# Side-chain swaps in a nanobody against a DUF721 protein

The target, a DUF721 domain-containing protein from Acidihalobacter: MRKINSFLPTELLAQASRYDVITQLLRASLPERLAQHAWYGGTLGEHIIVITDSGNWVTPLRFEQASILAHLRNEAGINAVRISIKVSPDPIPSER

The starting nanobody, numbered sequentially along its chain: QVQLVESGGGSVQPGESLRLSCQASGRIDNIAVGAWYRQAPGKQRELVARILSSGIARYGDSAWGRFTISRDNTRNTVYLQMTSLNVEDTAVYYCNGLIRDRDYGGRIGEYWGRGTQVTVSS

Structure prediction before any mutation:
């Protein structure tokens, strides 16, 4: 019974790998300097959550919104209409 | 199972050129992103170049003006044309791919090659 209610380590590794893959797709759509400051934070409603490590990157990331949306739609099947940018000093997405 | 195999590495003199190839094998629907990374001894692995399925390419700082990434979707192959090589380009070059693997439920996975050595020595 208790084993049914817990995540297997493989499922947790698969979830983290999926977010890592989508982060790599996201970064591929960006100039390299900006890419190092962007992480995929999941989808909420029709928004893609983009996490960054500093407020300095918010405006440049917003300028790339169309590129991000198009690439993630084409390659990851994520159909979003906007990005939402969240600033986090520790942007590791394993806390989802 | 998808595998990435690099070829074209070797030893050259400064100023010479090399072309690296990375062929993806297995049951592949498409290569979403192809990329080349490199790691010199004692250094962190760094991006050299990446190319989207659309053909849009982006380059790392070390590749500016000297390297060209390209792809042949009919052969599932990604190329790195390297020109004007210098000793600082000596490294193991790794192919990386974000690939839609038919056996992975249609999901995109990340795959790495084993690397190919490039040595530039005078």
């Amino acid at each position: 019974m208790r084993k049914i209610n817990s995540f297997l380590p493989t499922e947790l590794l698969a979830q983290a790998s999926r977010y890592d893959v989508i982060t790599q797709l996201l970064r591929a759509s960006l100039p390299e300097r900006l890419a190092q400051h962007a992480w995929y934070g999941g989808t909420l409603g029709e928004h893609i959550i983009v996490i960054t490590d500093s407020g300095n990157w918010v405006t440049p990331l917003r300028f790339e919104q169309a590129s991000i949306l198009a690439h993630l739609r084409n390659e990851a099947g994520i159909n979003a209409v906007r990005i939402s940018i969240k600033v986090s000093p520790d942007p590791i997405p394993s806390e989802r | 199972q998808v595998q990435l195999v690099e070829s074209g590495g070797g030893s050259v003199q400064p100023g010479e050129s090399l072309r690296l190839s990375c062929q993806a094998s297995g049951r592949i629907d498409n290569i979403a992103v192809g990329a080349w990374y490199r790691q010199a001894p004692g250094k962190q692995r760094e991006l050299v170049a990446r190319i989207l399925s659309s053909g849009i390419a982006r380059y790392g700082d070390s590749a500016w003006g000297r390297f060209t990434i390209s792809r042949d979707n009919t052969r599932n192959t990604v190329y790195l044309q390297m020109t004007s090589l210098n000793v600082e380009d000596t490294a193991v070059y790794y192919c990386n791919g974000l690939i839609r693997d038919r056996d992975y439920g249609g999901r995109i996975g990340e795959y790495w090659g084993r690397g190919t050595q490039v040595t530039v020595s005078s």

The site was mostly helical. Nanobody CDR1 and CDR2 met the target's A28 to E32 stretch, H71 and E75, while CDR3 reached V21, Q24, L25 and E75. All structures and effects here came from prediction, and none was confirmed by experiment. Each round made swaps in the template, the best nanobody up to that point.

## 1. L52R and E110S

L52R in CDR2 and E110S in CDR3 brought a large predicted gain and became the template. Arginine kept leucine's packing against target A28 and H71 and added a hydrogen bond to H71, a plausible benefit of its polar tip. Position 110 went from grazing target Q24 to grazing V21, and framework L47 settled against target E32. Neither swap could be credited alone.

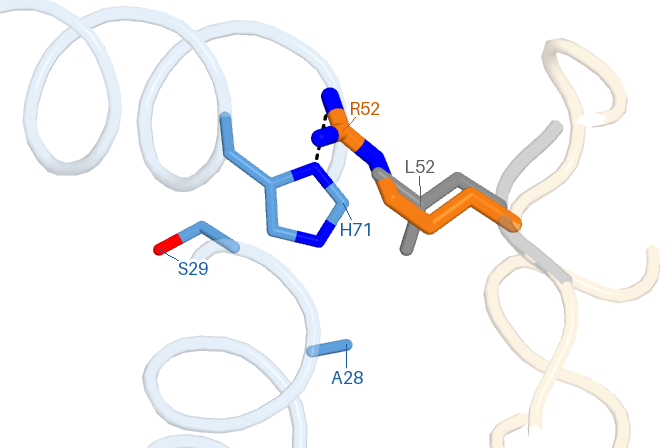
L52R near target A28, S29 and H71, with the old side chain gray, the new one orange and target residues blue. Only one of the repeated predictions is pictured each time, with dashes for its possible hydrogen bonds; only those that persist from model to model count as bonds in the text.

## 2. N30R, R52L and I56L

With N30R, R52L and I56L, computed binding went down, so the template stayed. In CDR1, R30 traded a hydrogen bond to target E75 for a salt bridge and bonded to N74's backbone. However, L52 gave up the hydrogen bond to target H71, and the pose shifted. Position 56 had no lasting contact either way.

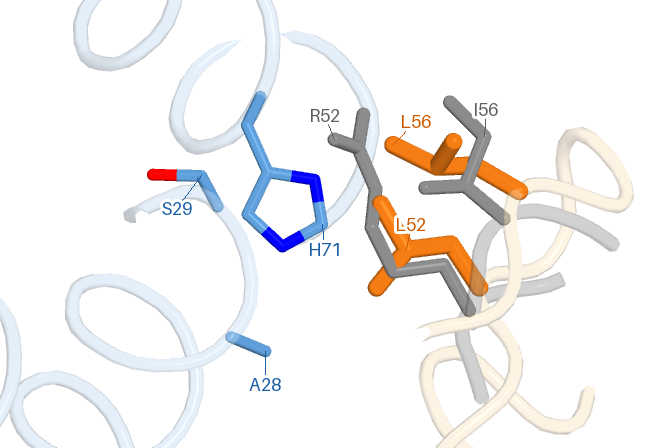
R52L and I56L with target A28, S29 and H71.

## 3. N30L, R107K and I108F

N30L, R107K and I108F were predicted to impair binding severely and were dropped. In the template, N30 hydrogen-bonded to target E75, R107 lay near the like-charged R18, and I108 rested on V21 and L25. The variant had no reliable pose, leaving the cause open.

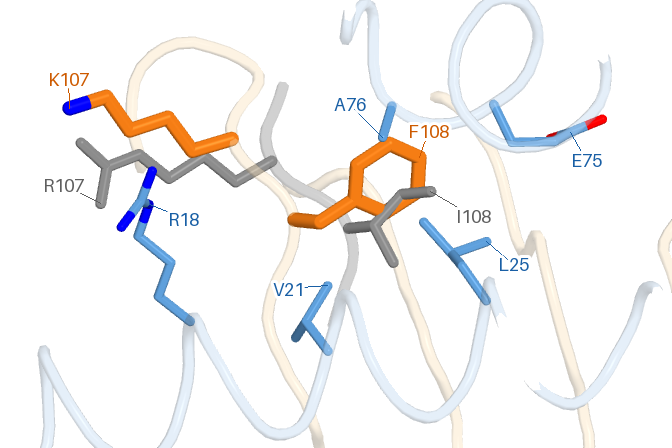
I108F and R107K with target R18, V21, L25 and E75.

## 4. R50W

R50W, in CDR2, gave a large predicted loss and was discarded. Arginine had formed a salt bridge with target E32, hydrogen-bonded to Q24 and leaned on R27 and A28. With tryptophan, the nanobody could not be placed confidently. A bulky, neutral ring probably could not replace a flexible, positive side chain.

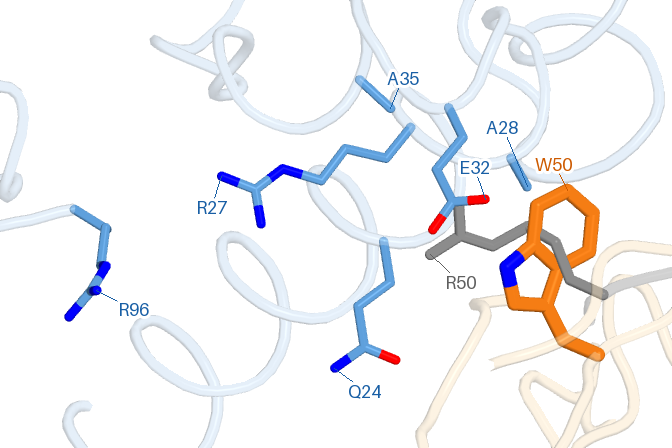
R50W with target Q24, R27, A28 and E32.

## 5. R58H and L98V

Computed binding went up with R58H in CDR2 and L98V in CDR3, and both entered the template. R58 had only skimmed the target, whereas histidine hydrogen-bonded to the backbone of A28 and L30 and packed against L30 and P31. Its compact polar ring may have suited this loop. V98 preserved leucine's packing on target Q24 and L25, and S110 gained a hydrogen bond to Q24.

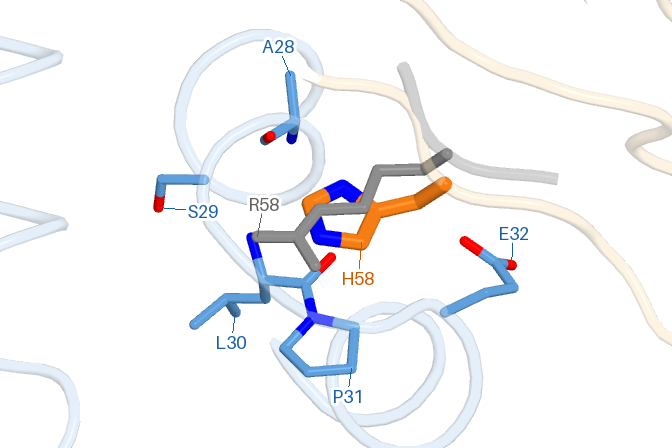
R58H beside target A28, L30 and P31.

## 6. H58V, R100N and I108L

H58V, R100N and I108L together produced a predicted loss and were not kept. Valine's side chain cannot hydrogen-bond, and position 58 lost its bonds to the target backbone. The shorter N100 no longer reached the backbone of target E75, and position 108 moved from V21 and L25 to A76. Any of these could have contributed.

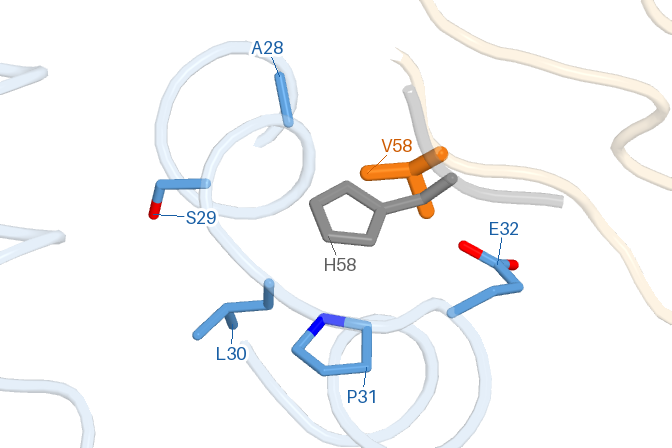
H58V beside target A28, L30 and P31.

## 7. R50W

On the updated template, R50W was again predicted to impair binding sharply and was rejected. Here R50 sat near the like charge of target R27 while bridging to E32. Tryptophan removed that possible repulsion but also the charge needed for the bridge, and no dependable pose emerged.

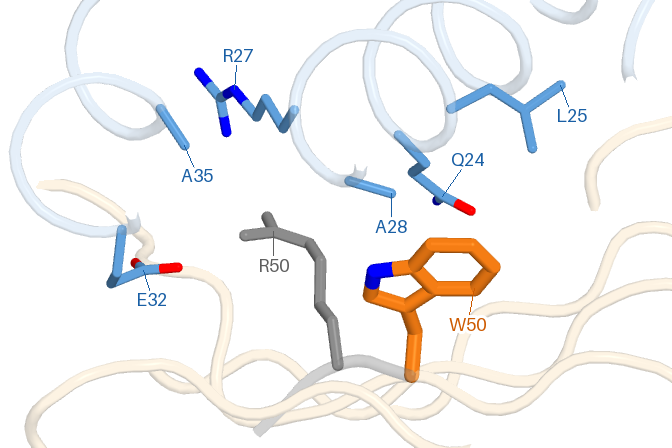
R50W with target R27, A28, E32 and A35.

## 8. N30L and A32R

The CDR1 swaps N30L and A32R lowered computed binding, leaving the template unchanged. R32 added a salt bridge to alanine's packing against target E75. Meanwhile, position 30 lost its faint touch on E75, and I108 came off target L25. An extra charge pair did not guarantee a predicted gain.

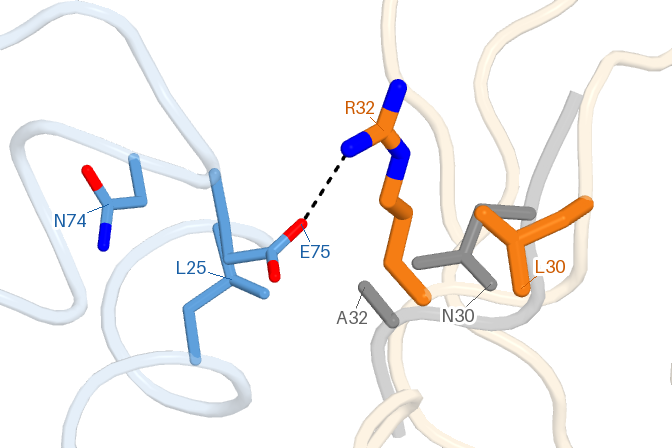
A32R and N30L with target L25, N74 and E75.

## 9. R50Y and H58N

A large predicted loss followed R50Y and H58N, and both were set aside. They replaced the partners of target E32 and of the backbone at A28 and L30, and no trustworthy pose remained. Tyrosine may have shared tryptophan's problem at position 50, although N58 could also have mattered.

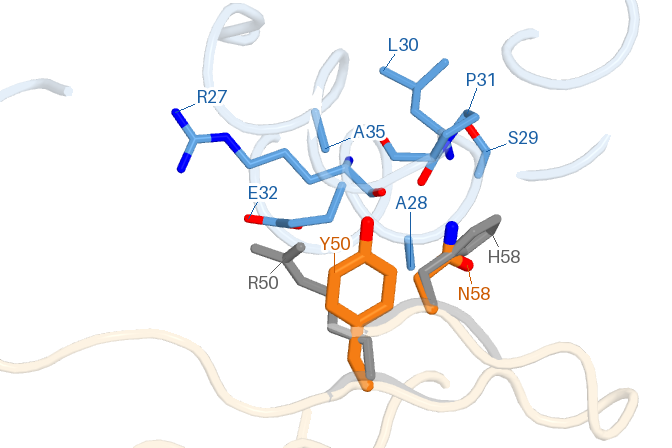
R50Y and H58N, laid onto the earlier design's pose, with target A28, L30, P31 and E32.

## 10. S53R

S53R, in CDR2, was predicted to improve binding and joined the template. Serine's hydrogen bond to target E75 became a salt bridge, although I108 lost its packing on target L25. This swap came alone, so the effect was its own, most likely through pairing opposite charges.

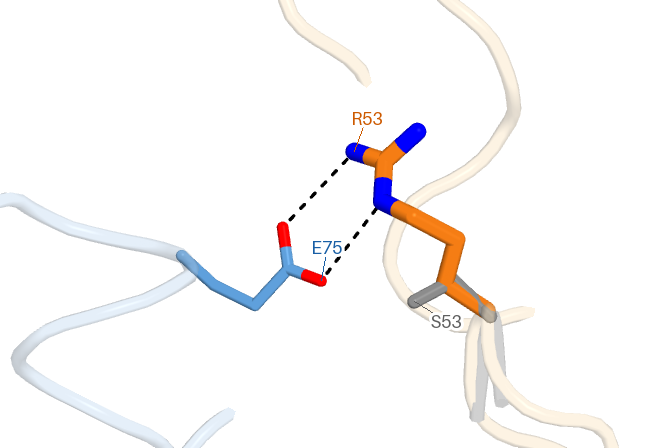
S53R with target E75.

## 11. R53S and H58R

Reverting with R53S and H58R sent computed binding down, and the template stood. The salt bridge to target E75 became a hydrogen bond again. R58 still bonded to target L30's backbone and packed against P31, but lost the bond to A28 as the pose shifted.

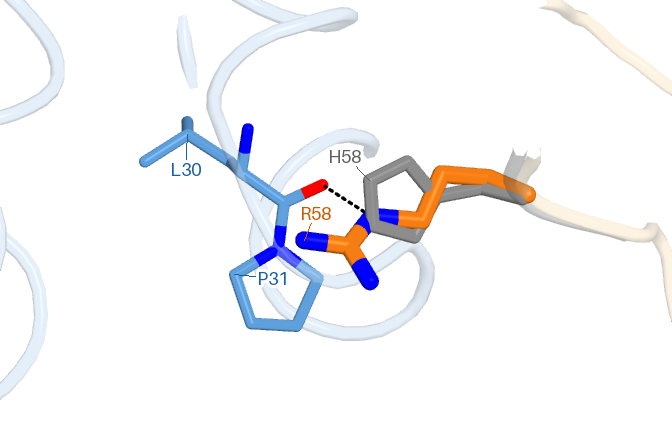
H58R near target L30 and P31, with the old binder laid onto the new pose.

## 12. G109N

G109N, in CDR3, left computed binding about level and was not adopted. Asparagine merely brushed target V21, as glycine had, while neighboring I108 switched from V21 to L25. The added amide apparently found no partner.

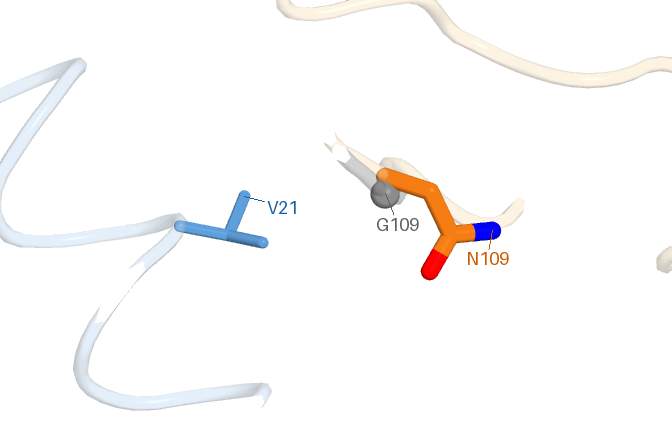
G109N beside target V21.

## 13. R50K, S54D and R102L

R50K, S54D and R102L delivered a predicted gain and formed the next template. Lysine kept the salt bridge with target E32 but no longer packed on R27 and A28 or sat near R27's charge, perhaps easing repulsion. Positions 54 and 102 had no steady contacts before or after. Nanobody N96 gained a hydrogen bond to target Q24, while R52 lost its bond to H71 and H58 its packing on L30 and P31. No swap's share could be separated.

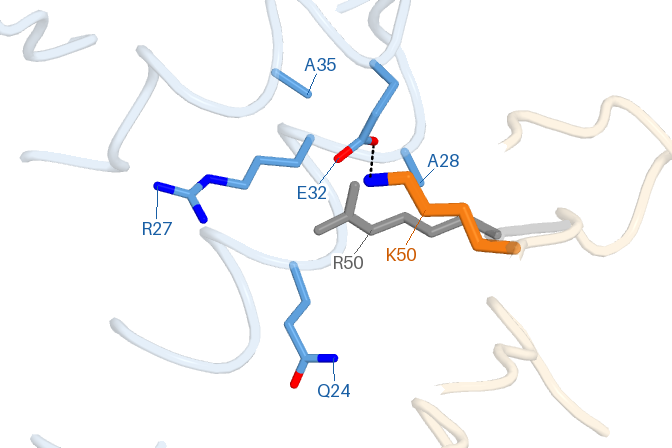
R50K with target Q24, R27, A28 and E32.

## 14. R53T, G109I and S110Q

Computed binding fell steeply with R53T, G109I and S110Q, so none was retained. Threonine offered target E75 only a hydrogen bond, and I109 still just grazed V21. Positions 110 and 96 both lost their hydrogen bonds to target Q24. These polar losses probably outweighed H58's recovered packing on target L30 and P31.

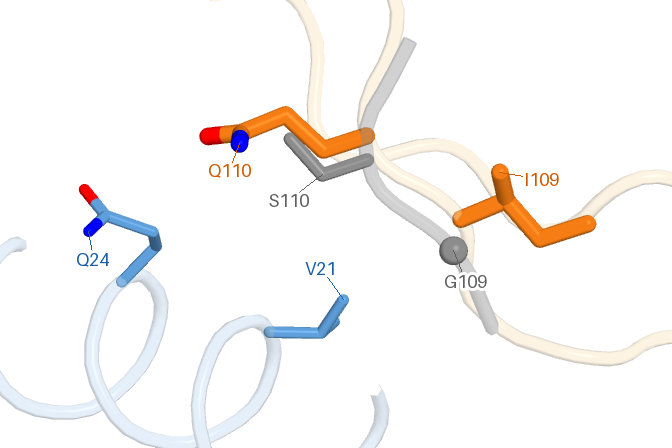
S110Q and G109I with target V21 and Q24.

## 15. R52L and D54S

R52L and D54S caused a large predicted loss and were not carried forward. Leucine packed against target A28 and H71 just as arginine had, and position 54 still lacked a stable contact. H58 lost its bond to target L30's backbone, while K50 gained one to R27's. These modest changes did not explain the size of the drop.

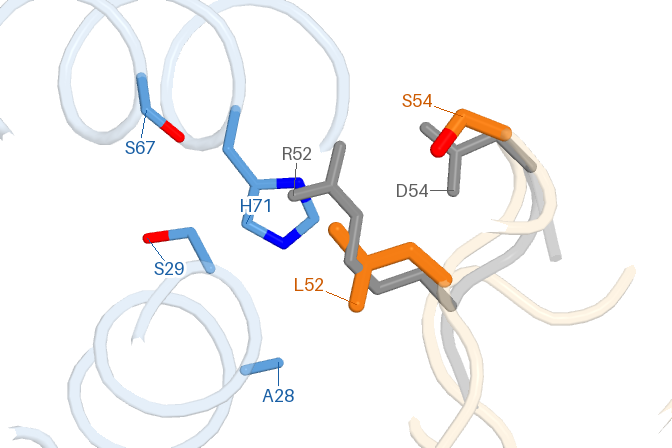
R52L and D54S with target A28, S29, S67 and H71.

## 16. K50Y and S110N

K50Y and S110N were predicted to impair binding heavily, and the template held. K50 had paired with target E32, and S110 had hydrogen-bonded to Q24. As with every aromatic tried at position 50, the pose became uncertain, though N110 may have contributed.

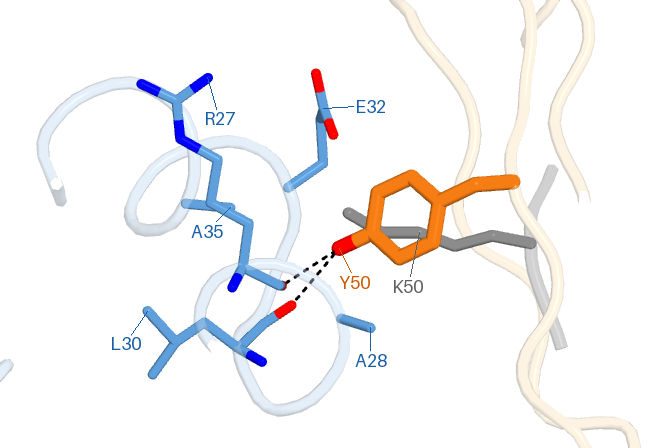
K50Y with target R27, A28 and E32.

## 17. Y59R and R107S

Y59R in CDR2 and R107S in CDR3 made no appreciable predicted difference and were left out. Position 59 only skirted target E32, even as arginine, and position 107 had no persistent contact either way. Both seemed peripheral.

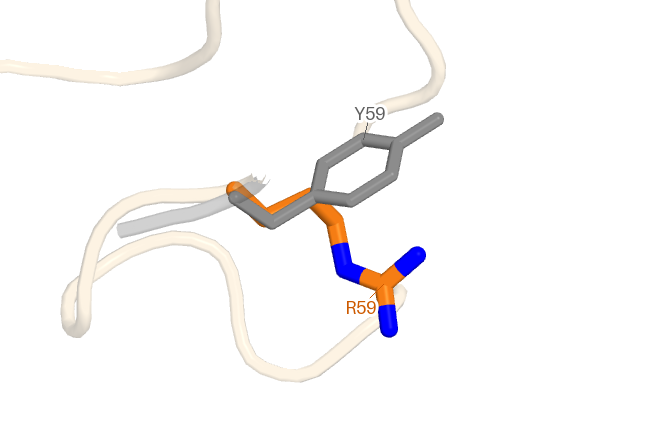
Y59R, with no target residue close enough to be drawn.

## What this target wants

The best design was the template from round 13: QVQLVESGGGSVQPGESLRLSCQASGRIDNIAVGAWYRQAPGKQRELVAKIRRDGIAHYGDSAWGRFTISRDNTRNTVYLQMTSLNVEDTAVYYCNGVIRDLDYGGRIGSYWGRGTQVTVSS

It carried R50K, L52R, S53R, S54D, R58H, L98V, R102L and E110S. Its modelled interface was confident, and its predicted binding was far above the starting nanobody's.

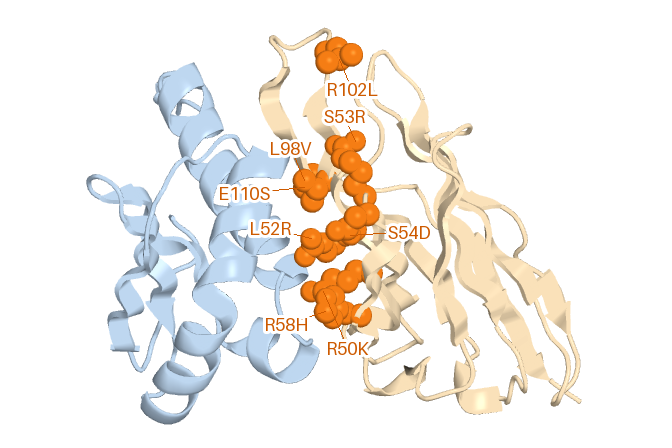
The final complex, with the target pale blue, the nanobody pale orange and side chains differing from the start as orange spheres.

The predictions favored long, positive CDR2 side chains facing the target's glutamates: lysine or arginine at 50 for E32, and arginine at 53 for E75. These positions had the clearest evidence, from swaps made alone. Grouped swaps also supported arginine at 52 against target A28 and H71, and histidine at 58 bonding to the backbone of A28 and L30.

Around that core, the favored design placed small polar groups, N96 and S110, at target Q24, and R100 at the backbone of E75. Aliphatic side chains supplied packing: nanobody A32 on target E75, V33 on A28, L47 on E32, V98 on Q24 and L25, and I108 on V21.

Above all, the predictions argued against aromatics at position 50. They also disfavored short, neutral residues at 53 and, less certainly, leucine at 52. Added positive charge was not enough by itself, since variants with arginine at nanobody 30, 32 or 59 brought no predicted gain.